# Editing a nanobody against a Streptomyces NO VEIN domain-containing protein

The target was a NO VEIN domain-containing protein from Streptomyces, possibly a single domain of it: MGNDSLGYDFLIHDGDRTLLYEVKASTGDRGEFELGESEVERASHLRPDETYTIVYVTRVLDRTHRRITPLPNPFSAPGLAGYRLVGTAMRLRFELPPR

The starting binder was a 123-residue nanobody: QVKLEESGGGSVQAGGSLRLSCAASGHTFIILLMGWFRQVPGKEREGVARIEPLVDRPWYADSVRDRFTISQDNAKNTVYLQMNSLKLEDTAIYYCTLIELLSVRSGSTKTVWGQGTQVTVSS

Predicted structure:
Amino acid sequence: MGNDSLGYDFLIHDGDRTLLYEVKASTGDRGEFELGESEVERASHLRPDETYTIVYVTRVLDRTHRRITPLPNPFSAPGLAGYRLVGTAMRLRFELPPR
Amino acid sequence: QVKLEESGGGSVQAGGSLRLSCAASGHTFIILLMGWFRQVPGKEREGVARIEPLVDRPWYADSVRDRFTISQDNAKNTVYLQMNSLKLEDTAIYYCTLIELLSVRSGSTKTVWGQGTQVTVSS
């Protein structure tokens, strides 16, 4: 999903701000995803005018029940507080809001 | 297709207040950014206030910071602009706008503009 050399799926320019977004999805309700190397590089080296947001989609194949949960940049202060690393890759676990 | 329904404009004396509303309707997957630009005839449009609905994060132009407040009702895909302490230079056509994500796979977005709402501040 997206250009793997860029480390994000899409962006919006808004005045002097650049809003970067990375989409991660699950077919179920599991609150885990992996970051690839380029995503780690981009998210950990933002310019001052940039933001990086994970757009997490659960039950992605079920249009009736899919939900979109915004999650912070894993390398930001809220991200460092709210994610856990699991496994041997950059796999991050987090709490999903109640349905 | 997304449509924008704008309301709340009008005339007010300097120092007064107005509240704009903008509701999105139609098939919307994800709204990434929503808010207002304004334009004085003969000048370029300028951003006023915008909000990222997903993270509830507002942005304000320096000229309106501390006087205007943007807020949202996500259940209704609606944003509100509370404009307080209005000045003569706030007179403009205010355009609601949003950016929606069209496709997760491609990352394609689309910008939708409202028809505009006149705000007139008089002394």

The site was a largely hydrophobic face of the target's strands, including Phe10, Ile12, Leu19, Tyr21, Ile68 and Pro70, with charged Asp14 and Arg17 alongside. All three of the binder's variable loops, CDR1, CDR2 and CDR3, reached it.

Every structure and outcome here was computed, and none was measured. A script chose edits to the binder, and each variant was compared with the incumbent, the best design up to that point. Numbering runs sequentially along each chain and follows no antibody scheme.

Trial 1. Arg57Thr, in CDR2, was predicted to weaken binding. The arginine had only grazed the target's Thr51 and Thr53, yet the variant could not be placed reliably on the target. A short threonine may have lacked the reach, though such light contacts explain little.

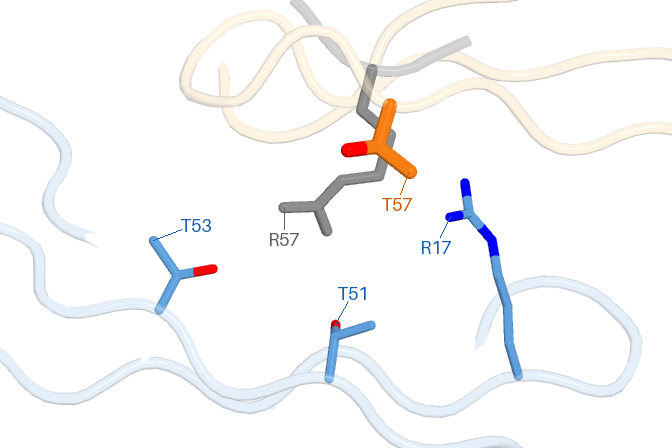
Arg57Thr near the target's Arg17, Thr51 and Thr53, with the old side chain gray, the new one orange and target residues blue. The close-ups each come from a single predicted structure, whose polar contacts are dashed; the text follows the consensus of the predictions, so the two can differ.

Trial 2. Trp59Glu, also in CDR2, was predicted to impair binding. The tryptophan had rested against the target's Arg17, and the variant's position was uncertain. Glutamate could in principle pair with arginine, so the result suggests that the broad ring mattered more than an opposite charge.

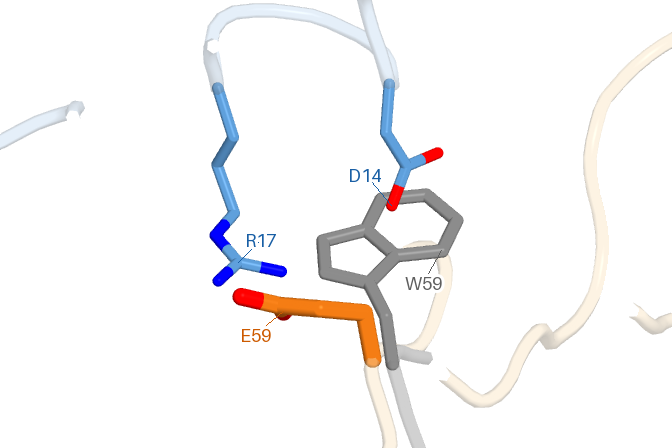
Trp59Glu with the target's Asp14 and Arg17.

Trial 3. For Thr111Ile in CDR3, the prediction was weaker binding. The threonine had no steady contact with the target, and the variant gave no dependable model of the complex. The contacts do not explain this loss.

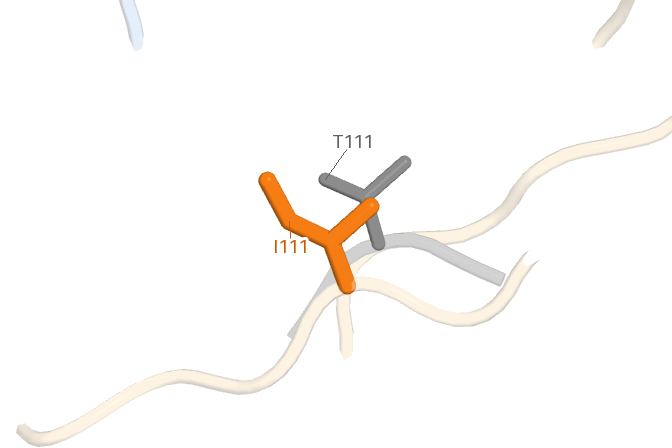
Thr111Ile, with no target residue close enough to draw.

Trial 4. Leu33Met, in CDR1, was predicted to be very damaging. The leucine had sat against the target's Asp14, whereas the variant found no clear binding position. Methionine is also hydrophobic but is longer and unbranched, so leucine's particular shape may have been important.

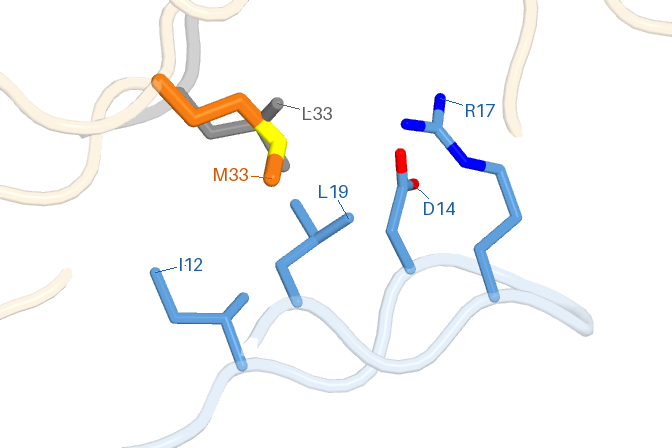
Leu33Met among the target's Ile12, Asp14, Arg17 and Leu19.

Trial 5. Glu52Asp, in CDR2, was predicted to weaken binding greatly. The glutamate had formed a salt bridge with the target's Arg17, lain against Leu19 and hydrogen-bonded to Tyr21. The variant could not be positioned with confidence. Aspartate keeps the charge but is one carbon shorter, probably too short to serve the same partners.

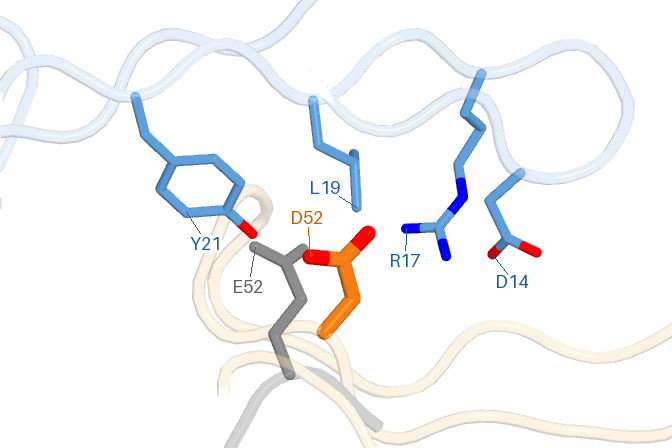
Glu52Asp, overlaid on the earlier design's pose, with the target's Asp14, Arg17, Leu19 and Tyr21.

Trial 6. Together, Leu32Ile and Leu33Asn in CDR1 were predicted to impair binding severely. The binder's Leu32 had touched the target's Phe10, Ile12 and Tyr21, with Leu33 beside Asp14. No reliable arrangement emerged for the variant. One edit moved a branch and the other added polarity, and this trial could not separate their effects.

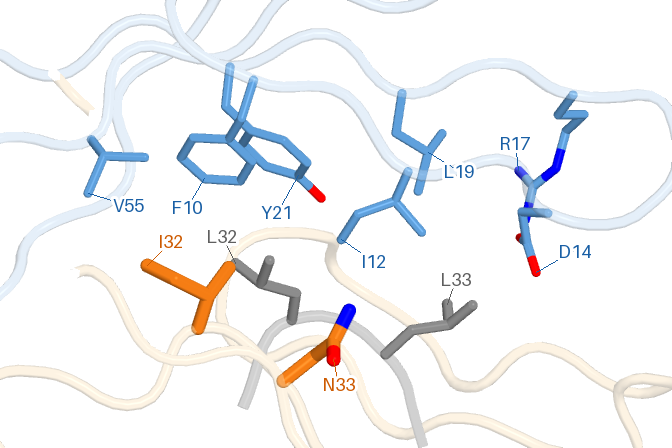
Leu32Ile and Leu33Asn with the target's Phe10, Ile12, Asp14, Arg17, Leu19, Tyr21 and Val55.

Trial 7. Arg50Asn in CDR2, paired with Arg105Tyr in CDR3, was predicted to be highly damaging. The binder's Arg50 had made a salt bridge with the target's Asp14, while Arg105 only brushed Met1. The variant's placement was unresolved. Losing the salt bridge seems the likelier cause, but neither edit was tried alone.

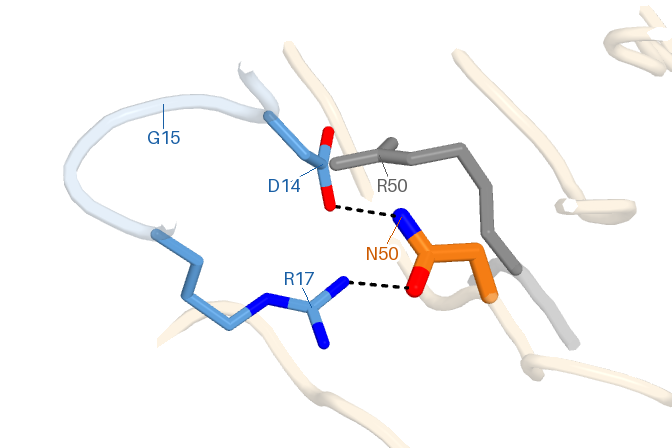
Arg50Asn with the target's Asp14, Gly15 and Arg17.

Trial 8. Ile99Met, in CDR3, was predicted to be tolerated, leaving binding about the same. Both side chains lay against the target's Ile12, suggesting that either hydrophobic shape would do. The binder's Trp59 also gained a contact with the target's Gly15 and a hydrogen bond to Asp16, without a net benefit. The starting design remained the incumbent.

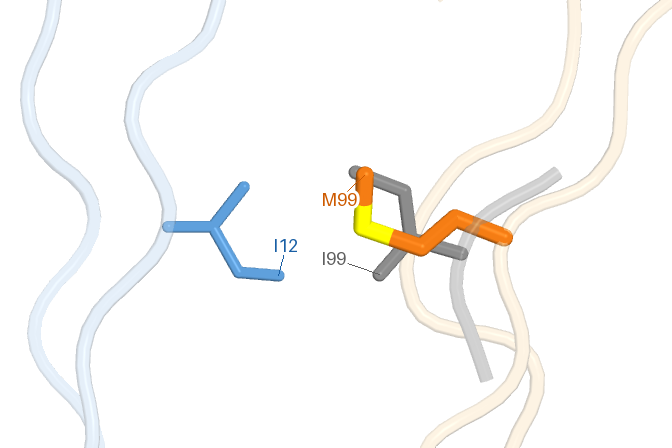
Ile99Met beside the target's Ile12.

Trial 9. With Glu52Thr and Trp59Tyr, both in CDR2, predicted binding weakened sharply. Both original residues had engaged the target's Arg17, and the variant had no trustworthy pose. Threonine cannot form the salt bridge and tyrosine offers a smaller ring, so either or both could have been responsible.

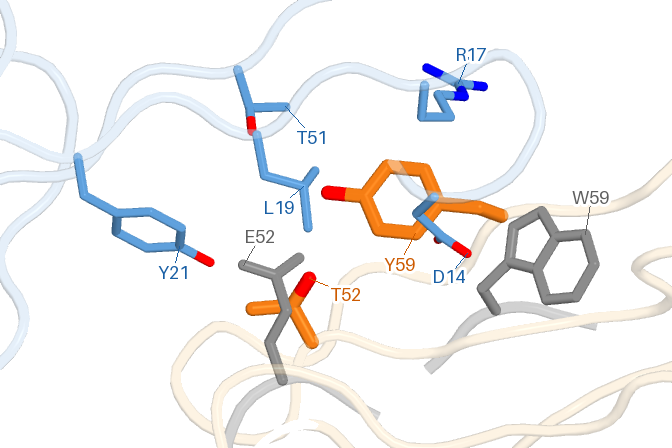
Glu52Thr and Trp59Tyr with the target's Asp14, Arg17, Leu19, Tyr21 and Thr51.

Trial 10. Leu33Arg in CDR1 and Leu54Lys in CDR2 were jointly predicted to impair binding. The leucines had touched the target's Asp14 and Pro70, respectively, and the variant could not be placed securely. Arginine might have paired with Asp14, but any such gain was perhaps outweighed by putting charges on a mostly hydrophobic surface.

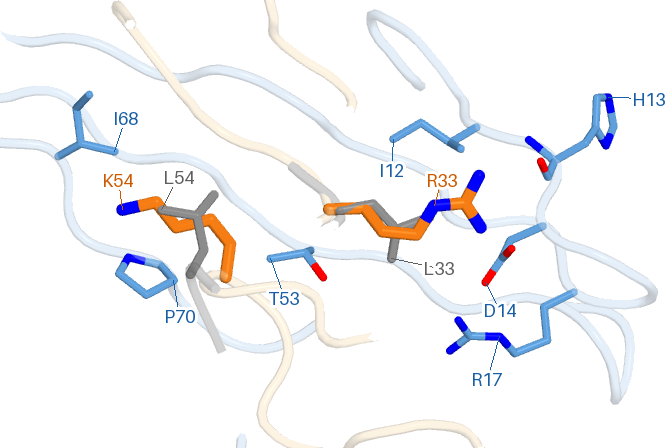
Leu33Arg and Leu54Lys, overlaid on the earlier design's pose, with the target's Ile12, His13, Asp14, Arg17, Thr53, Ile68 and Pro70.

Trial 11. Glu52Met, in CDR2, was predicted to weaken binding substantially. The variant's position on the target was unclear. Methionine has roughly glutamate's reach and might suit the target's Leu19, but it cannot replace the acidic group that engaged Arg17 and Tyr21. Length alone was apparently not enough.

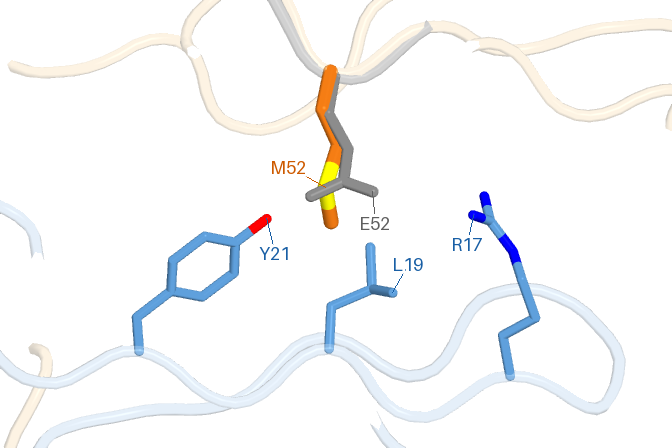
Glu52Met, overlaid on the earlier design's pose, with the target's Arg17, Leu19 and Tyr21.

Trial 12. Glu52Phe, at the same CDR2 position, was predicted to be damaging. No dependable complex was obtained. An aromatic ring can lie against arginine or tyrosine, but that apparently did not make up for the salt bridge to the target's Arg17 and the hydrogen bond to Tyr21.

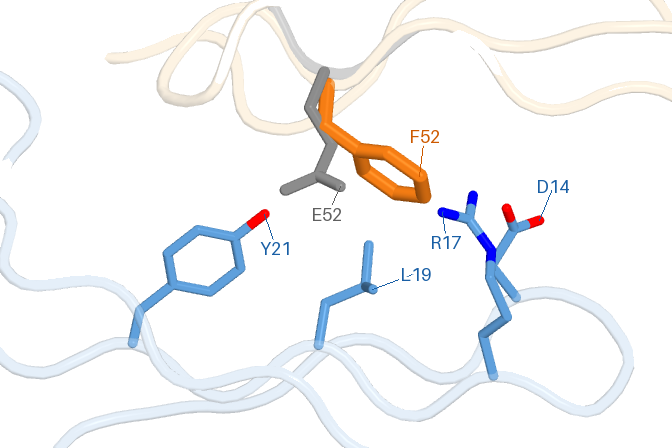
Glu52Phe, overlaid on the earlier design's pose, with the target's Asp14, Arg17, Leu19 and Tyr21.

Trial 13. Thr109Leu, in CDR3, was predicted to strengthen binding greatly. The threonine had made no steady contact, whereas the leucine reached the target's Phe10, which the binder's Leu32 no longer touched. The binder's Leu54 also met the target's Val55, and Trp59 gained the Gly15 contact and Asp16 hydrogen bond. Those Trp59 gains had brought no net benefit in trial 8, so hydrophobic cover for Phe10 is the more plausible explanation. This variant became the incumbent.

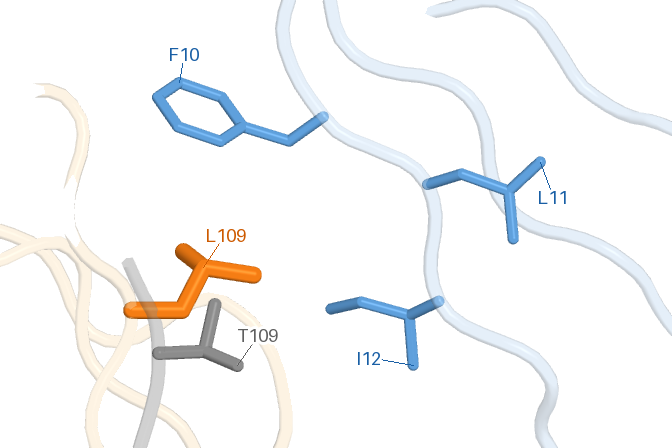
Thr109Leu with the target's Phe10, Leu11 and Ile12.

Trial 14. Leu33Asn, now alone in CDR1, was predicted to impair binding severely. The leucine had still been lying against the target's Asp14, and the variant lacked a reliable pose. Asparagine is similar in size but polar. Taken with the methionine result, this suggests that the position needed both leucine's shape and its hydrophobicity.

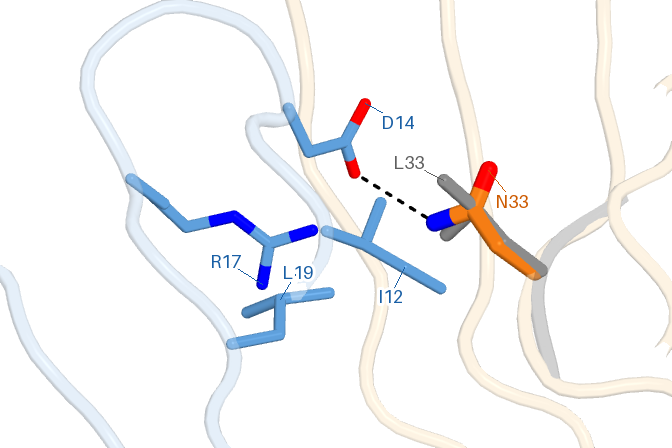
Leu33Asn among the target's Ile12, Asp14, Arg17 and Leu19.

Trial 15. Leu54Val, in CDR2, was predicted to weaken binding considerably. Leucine had spanned the target's Val55, Ile68 and Pro70, but valine kept only Pro70. The binder's Trp59 lost its hydrogen bond to the target's Asp16, although Leu32 regained Phe10. The shorter side chain probably left this hydrophobic patch underfilled.

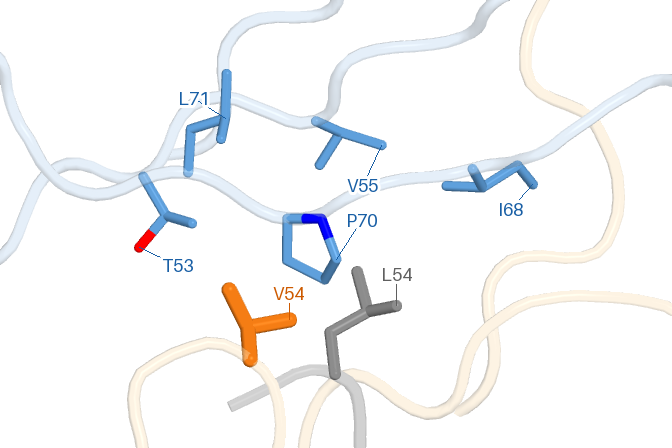
Leu54Val with the target's Thr53, Val55, Ile68, Pro70 and Leu71.

Trial 16. Glu52Phe, repeated in CDR2 of the current incumbent, was predicted to be very damaging. The glutamate had retained its contacts with the target's Arg17, Leu19 and Tyr21, and without it the placement was again uncertain. The added leucine in CDR3 evidently could not compensate.

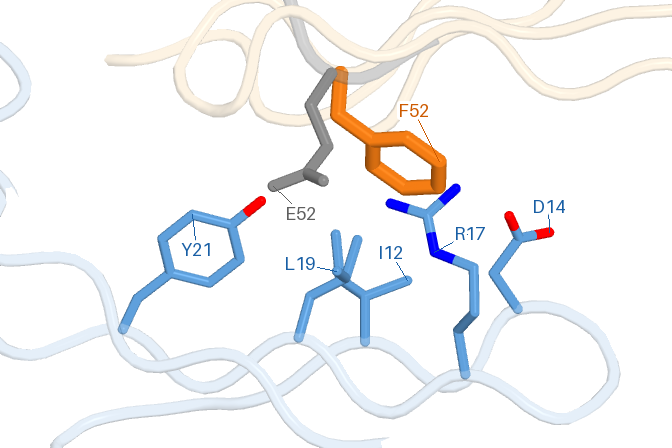
Glu52Phe with the target's Ile12, Asp14, Arg17, Leu19 and Tyr21.

Trial 17. Val55Leu, in the binder's CDR2, was predicted to improve binding. Valine had touched the target's Pro70, and leucine kept that contact while extending to Thr53. As at neighbouring position 54, the longer hydrophobic side chain seemed to fit better. The edit joined Thr109Leu in the incumbent.

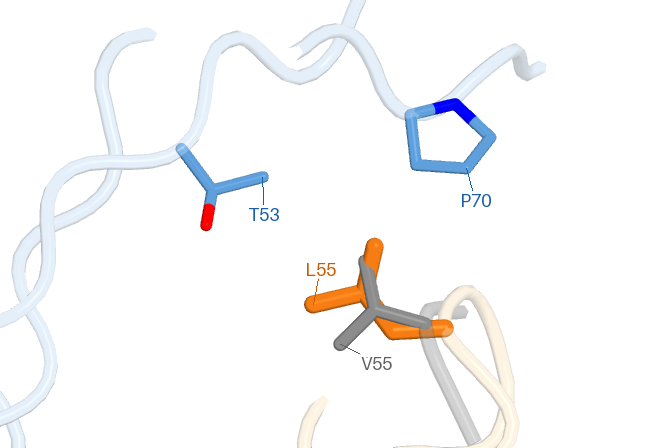
Val55Leu with the target's Thr53 and Pro70.

Trial 18. Phe29Pro in CDR1, combined with Val104Phe in CDR3, was predicted to weaken binding greatly. The binder's Phe29 had lain against the target's Arg66 and Ile68, while proline made no steady contact. Phe104 kept valine's contacts with the target's Val23 and Val60 and added Val57 and Arg66. Elsewhere, the binder's Leu54 lost the target's Val55 and Ile68, Trp59 lost Gly15, and Leu32 regained Phe10. Removing the CDR1 ring may have loosened the fit, or the new ring may have shifted it; neither edit was isolated.

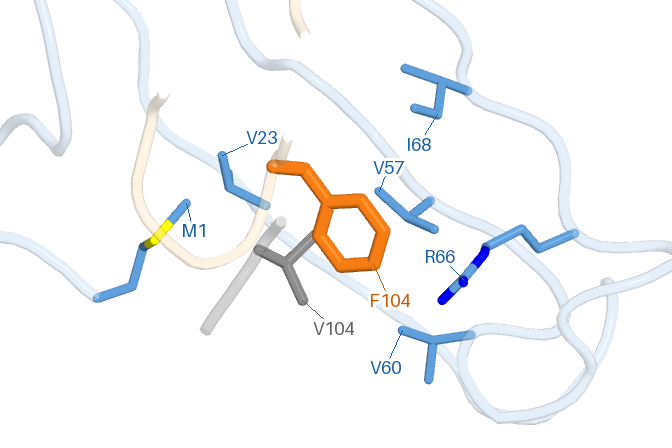
Val104Phe with the target's Met1, Val23, Val57, Val60, Arg66 and Ile68.

Trial 19. Leu102Pro and Lys110Ser, both in CDR3, were together predicted to be advantageous. Neither position made steady target contact before or after. The binder's Phe29 gained the target's Val57 and Leu33 gained Ile12, while Val104 lost Val23. The effect was presumably indirect, perhaps a change in the loop's shape or stiffness, and neither edit can take sole credit. Both were kept.

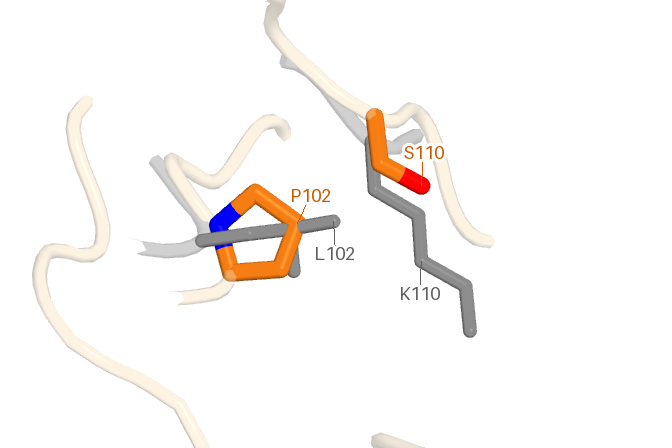
Leu102Pro and Lys110Ser, with no target residue close enough to draw.

The best design overall carried Val55Leu, Leu102Pro, Thr109Leu and Lys110Ser. Its interface was modelled with confidence, and it was predicted to bind far better than the start.

Its sequence was: QVKLEESGGGSVQAGGSLRLSCAASGHTFIILLMGWFRQVPGKEREGVARIEPLLDRPWYADSVRDRFTISQDNAKNTVYLQMNSLKLEDTAIYYCTLIELPSVRSGSLSTVWGQGTQVTVSS

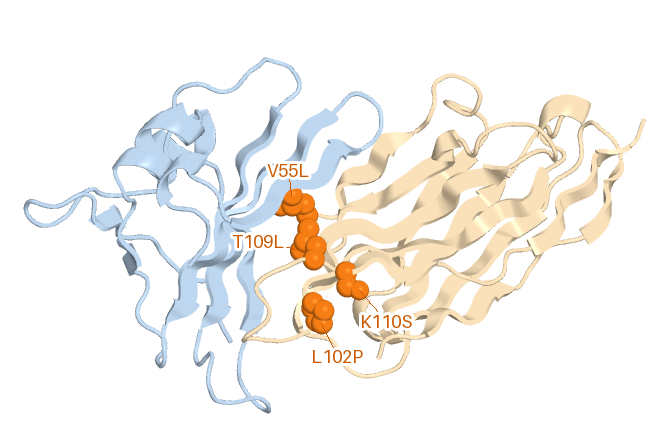
The final complex, with the target pale blue, the binder pale orange and side chains that differ from the start as orange spheres.

For this target, the predictions favor well-fitted hydrophobic side chains across the strands. In the final model, the binder's Leu109 covered the target's Phe10 and Ile12, helped by Leu101 on Phe10 and by Leu32, Leu33 and Ile99 on Ile12. Leucines at binder positions 54 and 55 covered the patch around the target's Pro70, while Phe29 and Ile30 lay against Ile68. Position 99 accepted methionine, but position 33 did best with leucine.

At the charged edge, the predictions favor glutamate at binder position 52, with the charge and length to engage the target's Arg17 and Tyr21. They also favor tryptophan at 59 against Arg17 and, on less direct evidence, arginine at 50 opposite Asp14. The binder's Arg57 appears worth keeping too, and it ended up hydrogen-bonded to the target's Thr51 despite the like charge of nearby Arg17.

The predictions argue against replacing the binder's Glu52, shortening Leu54, making position 33 polar or trading Trp59 for an acid. They also caution against treating CDR3 positions without target contacts as neutral, since edits there moved predicted binding in both directions.